Scientist: The target is the type I-MYXAN CRISPR-associated protein Cas6/Cmx6 from Gammaproteobacteria.

Target sequence: MLWLEEPEESGSQSKNSSQMLDYAYRIRCHSLPVEHAYLLAEAITTILPWVSDEPSVGIHSIHVADSGNGWIRPTGKSDNKLLHLSRRTRLVLRLSRALLSNVQRLEGTTLVIGGNTLVVEKGQEKPLLPSSTLFARYIVAEEHDEETRFINYLVDQFQNLGINPRKILCGRTHIIPTPNALIHTRSALIAELTPEESLQLQQNGIGPNRQLGCGLFIPHKGIAPVSKA

Starting minibinder: MDEEEKELKISFALFEAAEYIEEFGATKDPKEKVELLENIVELLEFLDVDNISIRLVDGILYLTVGNYELIYGLPDKGFVIKKLDR

The two are predicted to dock like this:
């Protein structure tokens, strides 16, 4: 419950100063460890130490749809667990607008992530869109949660945010390694959200570990018809 | 289930499959590649669709699920998920 504290300091009527947004940096990075959430958060907080005091700042995990060279989950003993990034890959932080100038100081820096370099270039503001369908890659879950128990947890969390959960799909599990623990997660998709519910969910997130990429909801775009290839 | 719910389940399953395919492309370990393909099959086996196929052509993976196609490995694209015309 303590992680659900609302931003109470809305003294300015600039809706933008208290509103959450995504800040998406262009990056130059050839490769990155498959399991990079902890290392990425560590690298960012090394350059921006104030981030450690802002648990609401979300660090989206870096995912690529590009082929070519690959990487693997660190469940085996392969030393080739590296992701090959495309030029379309972005580093994205979710934060209140009030922190925007502070996070822009990351531009022009170089992050070192598991011995790999990631050069942070110019970022761009991305407003949160009130999509009726949202998706979170990682929502912290109990190690042995059955799907039903996980869904019941989500329903409780949505109701605490004033969200009426009409359709929930539970997805795959994932384990985020950190030096101190293995963080068990499940993905989820939420549909038929009102615009207000959509923004509430994106701004607040669900569960802990926003800086490890957890509880961060993004629009799930439908699949448009195209001509056969 | 109604048609809208069925399409949402397929869309989500294809997105989840793309996450496994990302890992598949990343690994050089043949055992892990097989495990990832098994995870993809498991996701798709829960879908009530008529045609599921996986093809590898010139290093490009084509996954067909009903009226949908996921393409992985295009030189300047990561994943393409599209709904095919009938």

All structures and binding effects here are computed predictions, not measurements.

Is the binder variant with K77M and K82V going to bind the target worse?

Colleague: Yes, it is predicted to bind worse, so the starting design stays. Binder K82, on strand 4, rests against target V226, while the binder's loop residue K77 has no steady partner. The variant cannot be placed reliably, and neither edit can be singled out.

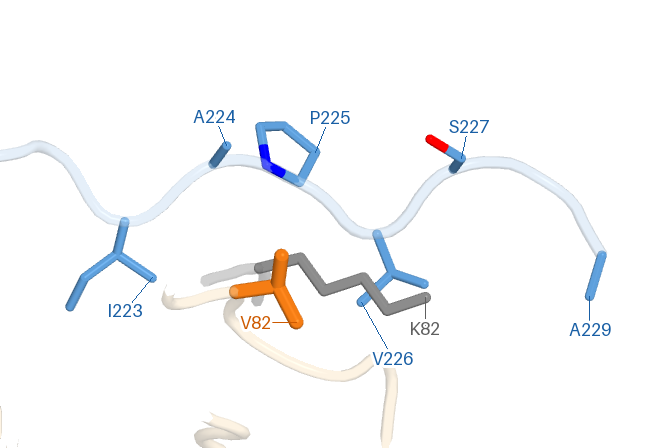
K82V is shown near target P225 and V226, with the old side chain gray, the new one orange and target residues blue. Here and below, any dashes link polar atoms that lie close in one sampled model; the text follows the consensus of the predictions, so the two can differ.

Scientist: Would you expect E19D to destabilise the complex?

Colleague: No, the complex is likely stabilised, and E19D is carried forward. On binder helix 1, either acid forms salt bridges with target R137 and R172, and binder F12 now also meets target C170. The shorter side chain may let the helix settle differently.

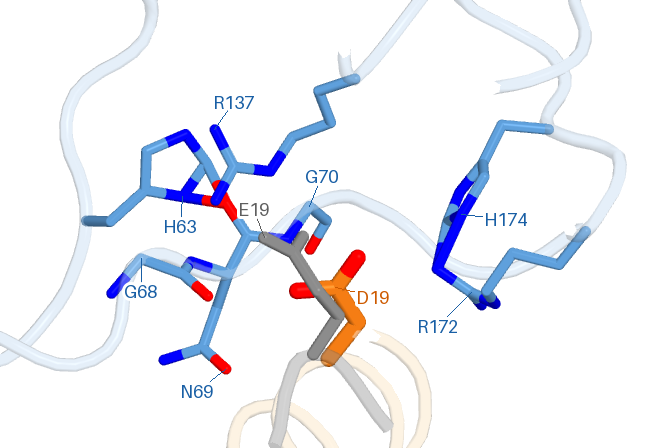
E19D is shown with target H63, R137 and R172.

Scientist: Is the F12L, Y68M and K82F variant worth pursuing for binding?

Colleague: No, predicted binding is far worse. In the best design so far, binder F12 lies on a largely nonpolar target patch including F135, L169 and L189, while binder Y68 and K82 meet target I223 and V226, respectively. Leucine may cover that patch poorly, but with three edits and no dependable pose, that is only an inference.

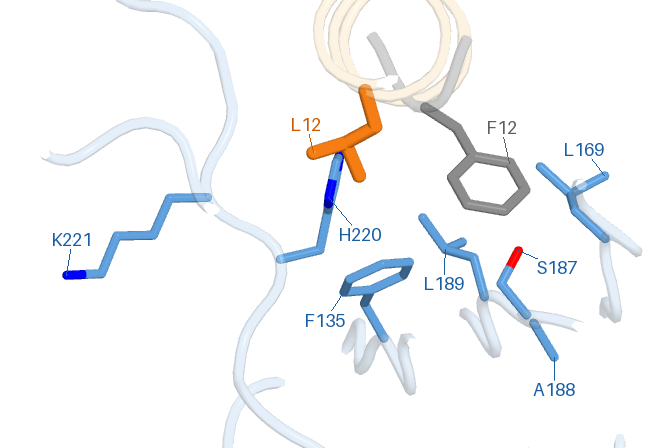
F12L is overlaid on the earlier pose beside target F135, L169 and L189.

Scientist: Is F12N alone going to weaken binding?

Colleague: Yes, the predicted loss is large, and the binder has no clear placement. Asparagine is small and polar, so it probably cannot replace the ring on that nonpolar patch.

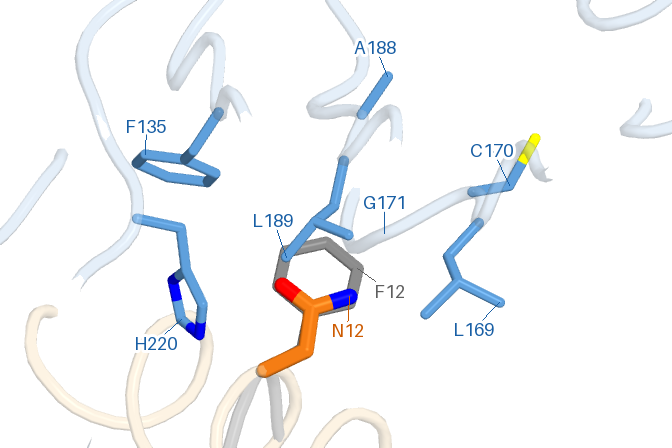
F12N is overlaid on the earlier pose among target F135, L169, C170 and L189.

Scientist: Would you expect E22I, A26E and D85L to destabilise the complex?

Colleague: Yes, it is likely much less stable. Binder E22 hydrogen-bonds to the backbone of target V64, which an isoleucine side chain cannot do. Binder A26 only grazes the target, and binder D85 has no lasting contact. The variant's pose is too uncertain to separate the effects.

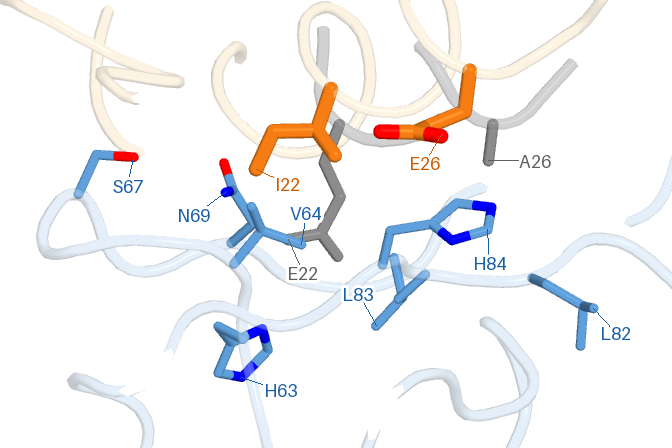
E22I and A26E are overlaid on the earlier pose near target H63, V64 and L83.

Scientist: Is A18S with D19Q worth pursuing?

Colleague: Yes, it is predicted to bind better, and both edits are kept. Binder Q19 replaces the salt bridges with a hydrogen bond to target R137 and packing against R172. Binder S18 brushes target A65 and W71, where alanine has no steady contact. The pose shifts, bringing binder F15 onto target F135 and taking binder K82 off target V226.

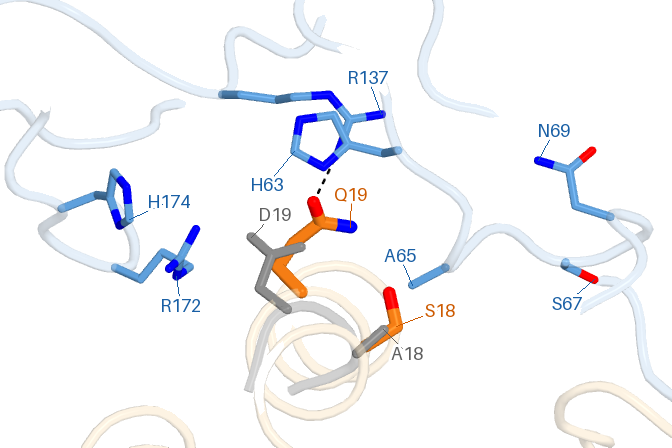
D19Q and A18S are shown with target A65, R137 and R172.

Scientist: Is the T27E and L43Y variant going to bind worse?

Colleague: Yes, far worse in the prediction, with no reliable pose. Binder T27 only skims target K81, while L43, on binder helix 2, sits against target G171 and R172. Tyrosine might crowd that spot, though either edit could be responsible.

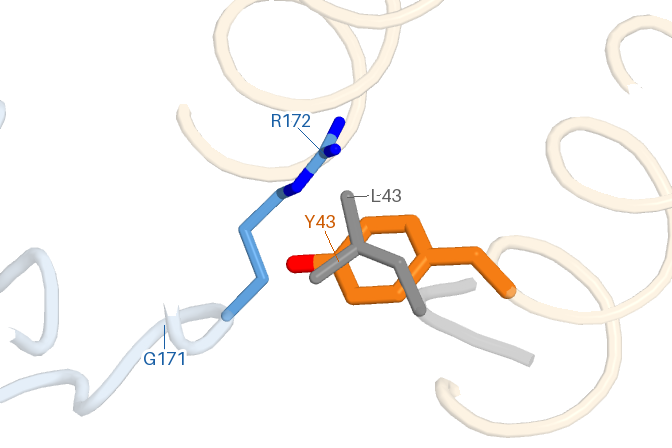
L43Y is shown beside target G171 and R172.

Scientist: Would you expect Q19E with K28P to destabilise the complex?

Colleague: Yes, it is likely destabilised. Binder E19 swaps the hydrogen bond to target R137 for a salt bridge and still lies against target R172. Binder position 28 makes only glancing contact around target S78, before and after. These contacts do not explain the decline.

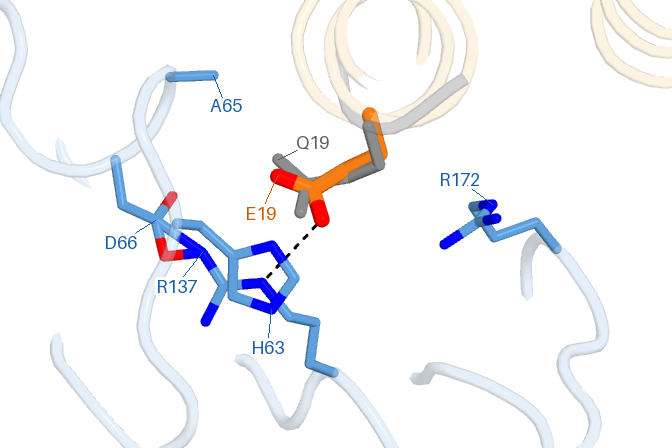
Q19E is shown with target R137 and R172.

Scientist: Is the E23M and F79E variant worth pursuing?

Colleague: No, it is expected to bind far worse. Binder E23 gives up a salt bridge to target R172, and binder F79 its packing on target W71. Neither replacement finds a steady partner, and the pose shifts, pulling binder E16 off target R172. Removing the like-charge pairing of binder E23 and target E35 apparently does not compensate.

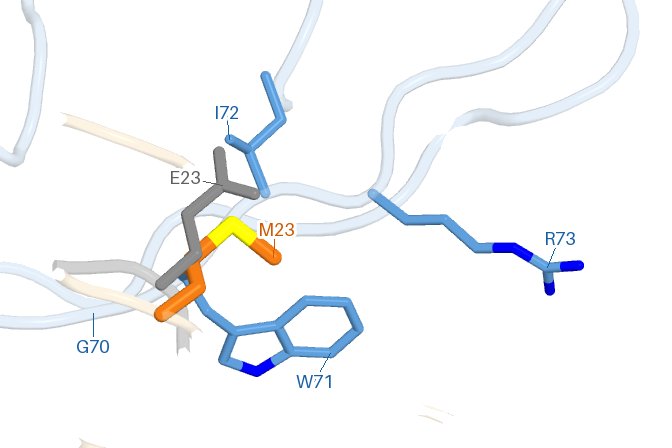
E23M is shown near target W71 and R73, with the old binder overlaid on the new pose.

Scientist: Are E5D, L47P and I81Y together going to weaken binding?

Colleague: Yes, modelled binding is weaker. Binder D5 turns a faint contact with target K167 into a salt bridge, but binder P47 loses a light touch on target C170. Binder Y81 keeps target I223 while losing packing on P225 and a backbone hydrogen bond with V226. The pose also moves, leaving the cause unresolved.

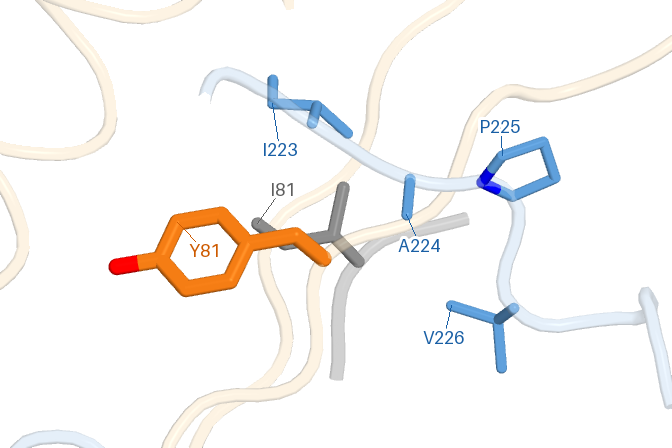
I81Y is shown with target I223, P225 and V226.

Scientist: Would you expect Q19D by itself to destabilise the complex?

Colleague: Yes, the predicted destabilisation is large. Binder D19 forms a salt bridge with target R137 but loses glutamine's packing on target R172. Earlier, alongside binder A18, aspartate bridges both arginines and beats glutamate. Fit in the particular pose therefore seems to matter more than charge alone, and here glutamine is favored.

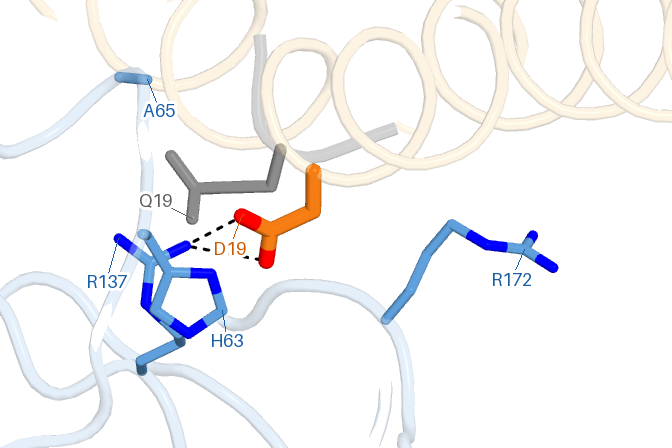
Q19D is shown with target H63, R137 and R172.

Scientist: Is S11W worth pursuing for binding?

Colleague: No, computed binding is far worse. Binder S11 hydrogen-bonds to target H220 and touches I223. Tryptophan spreads over target F135, L189, H220 and I223, but the hydrogen bond goes, and binder L8 leaves target L189. Its bulk probably disturbs a site suited to a small polar group.

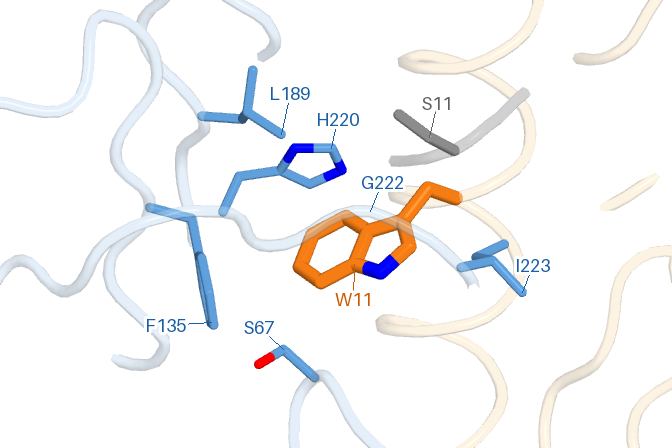
S11W is shown among target F135, L189, H220 and I223.

Scientist: Is the E5D, S18A and G25Y variant going to bind worse?

Colleague: No, it is predicted to bind better and becomes the best design so far. Binder Y25 lies against target W71 and P74, ring surfaces that suit an aromatic side chain, whereas glycine hardly reaches P74. Binder D5 gains the salt bridge to target K167, and binder position 18 stays marginal. Some packing is lost elsewhere, and no edit can take sole credit.

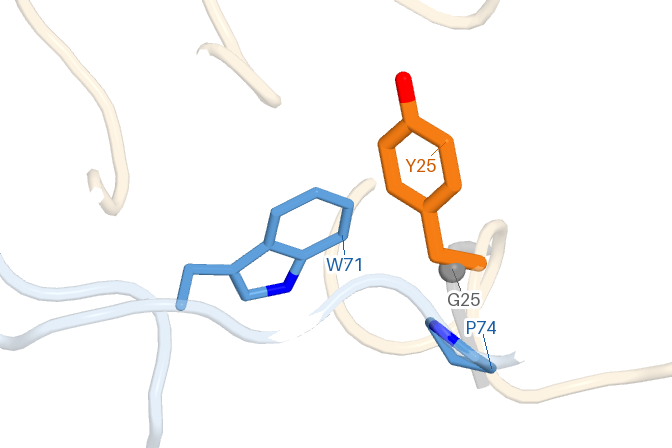
G25Y is shown beside target W71 and P74.

Scientist: Would you expect K28P alone to destabilise the complex?

Colleague: No, stability likely stays about the same, and lysine is retained. Binder K28 hydrogen-bonds with the target loop at G76, S78 and N80, whereas proline simply rests on target D79. Those bonds may add little overall, perhaps because water competes for them.

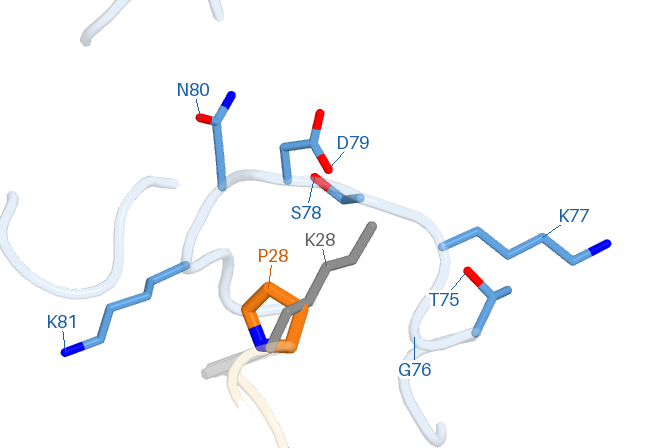
K28P is shown along target G76, S78, D79 and N80.

Scientist: Is the Y20F, A26G and K28E variant worth pursuing?

Colleague: No, it is predicted to bind far worse. Binder F20 still packs against target R172. Binder G26 loses alanine's packing on target K81, and its backbone hydrogen bond moves from there to target L82. Binder E28 loses lysine's hydrogen bonds, but so does the tolerated proline, so the reversed charge or a helix loosened by glycine may matter more.

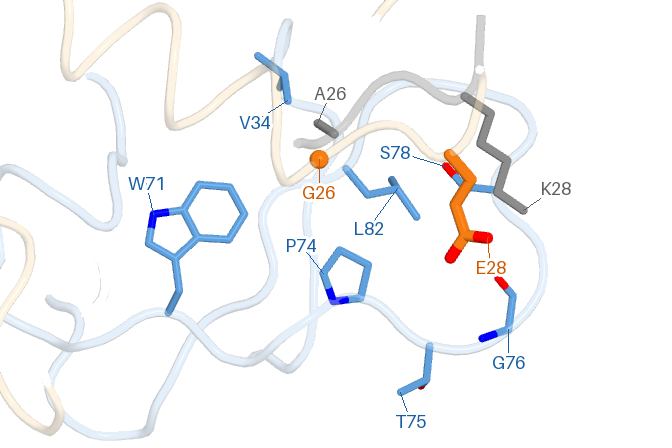
K28E and A26G are shown with target P74, G76, S78 and L82.

Scientist: Are F15S, Y20F and G78P going to weaken binding?

Colleague: Yes, weaker binding is predicted. Binder F15 spans target F135 and H220, while serine reaches only F135. Binder F20 keeps target R172, and binder P78 meets target G70 in place of glycine's slight contacts with V64 and W71. Reduced aromatic coverage is a plausible cause, though it is not isolated.

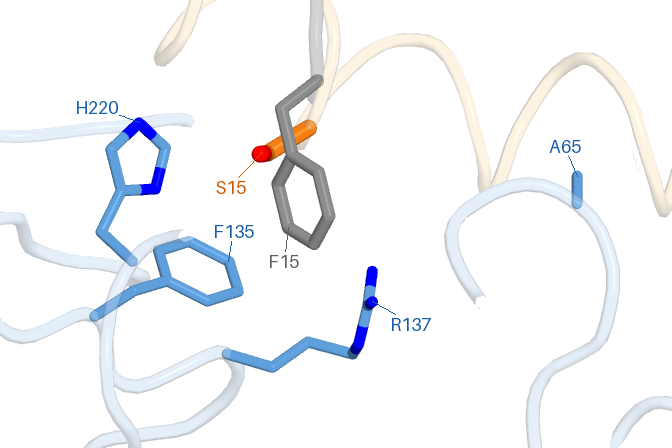
F15S is shown with target F135 and H220.

Scientist: Would you expect T27S with E32K to destabilise the complex?

Colleague: Yes, it is likely far less stable. E32, on binder helix 2, forms a salt bridge with target K81, and lysine puts two positive charges together instead. Binder S27 loses only faint contacts with target N80 and K81, so repulsion seems the likelier explanation.

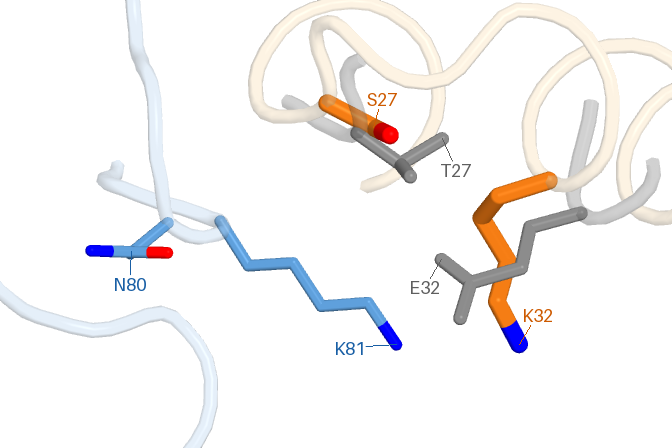
E32K and T27S are shown near target N80 and K81.

Scientist: Which design comes out best overall?

Colleague: The one carrying E5D, E19Q and G25Y relative to the start, with alanine back at binder position 18. It is predicted to bind far better than the starting design, with a confidently modelled interface.

Final sequence: MDEEDKELKISFALFEAAQYIEEFYATKDPKEKVELLENIVELLEFLDVDNISIRLVDGILYLTVGNYELIYGLPDKGFVIKKLDR

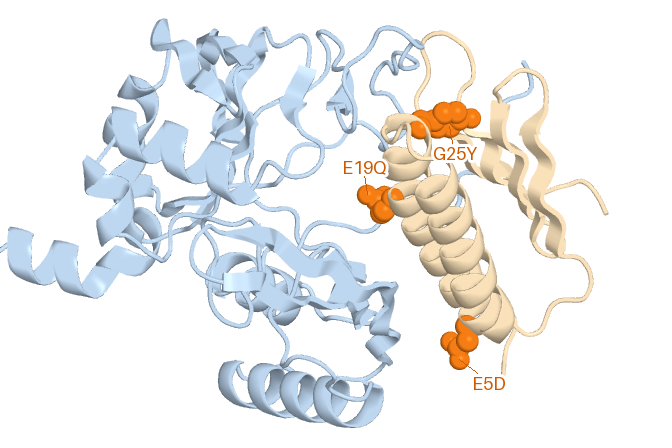
The whole final complex is shown with the target pale blue, the binder pale orange and side chains that differ from the start as orange spheres.

Scientist: What does this target want from a binder?

Colleague: The predictions favor an interface carried mainly by binder helix 1. Its L8, F12 and F15 cover the nonpolar surface around target F135, L169 and L189, with the clearest support for phenylalanine at 12. They also favor a small hydrogen-bonding residue at binder 11, facing target H220, and glutamine at binder 19, facing target R137 and R172.

With less certainty, since the evidence is contacts and combined edits, they favor an aromatic at binder 25 against target W71 and P74. The same goes for acids at binder 16 and 23 beside target R172, at binder 22 beside target H63 and V64, and at binder 5 and 32 opposite target K167 and K81.

They disfavor bulk at binder 11, small polar replacements for the helix's phenylalanines, and positive charge beside target K81. An added salt bridge or broader contact does not by itself mean better predicted binding.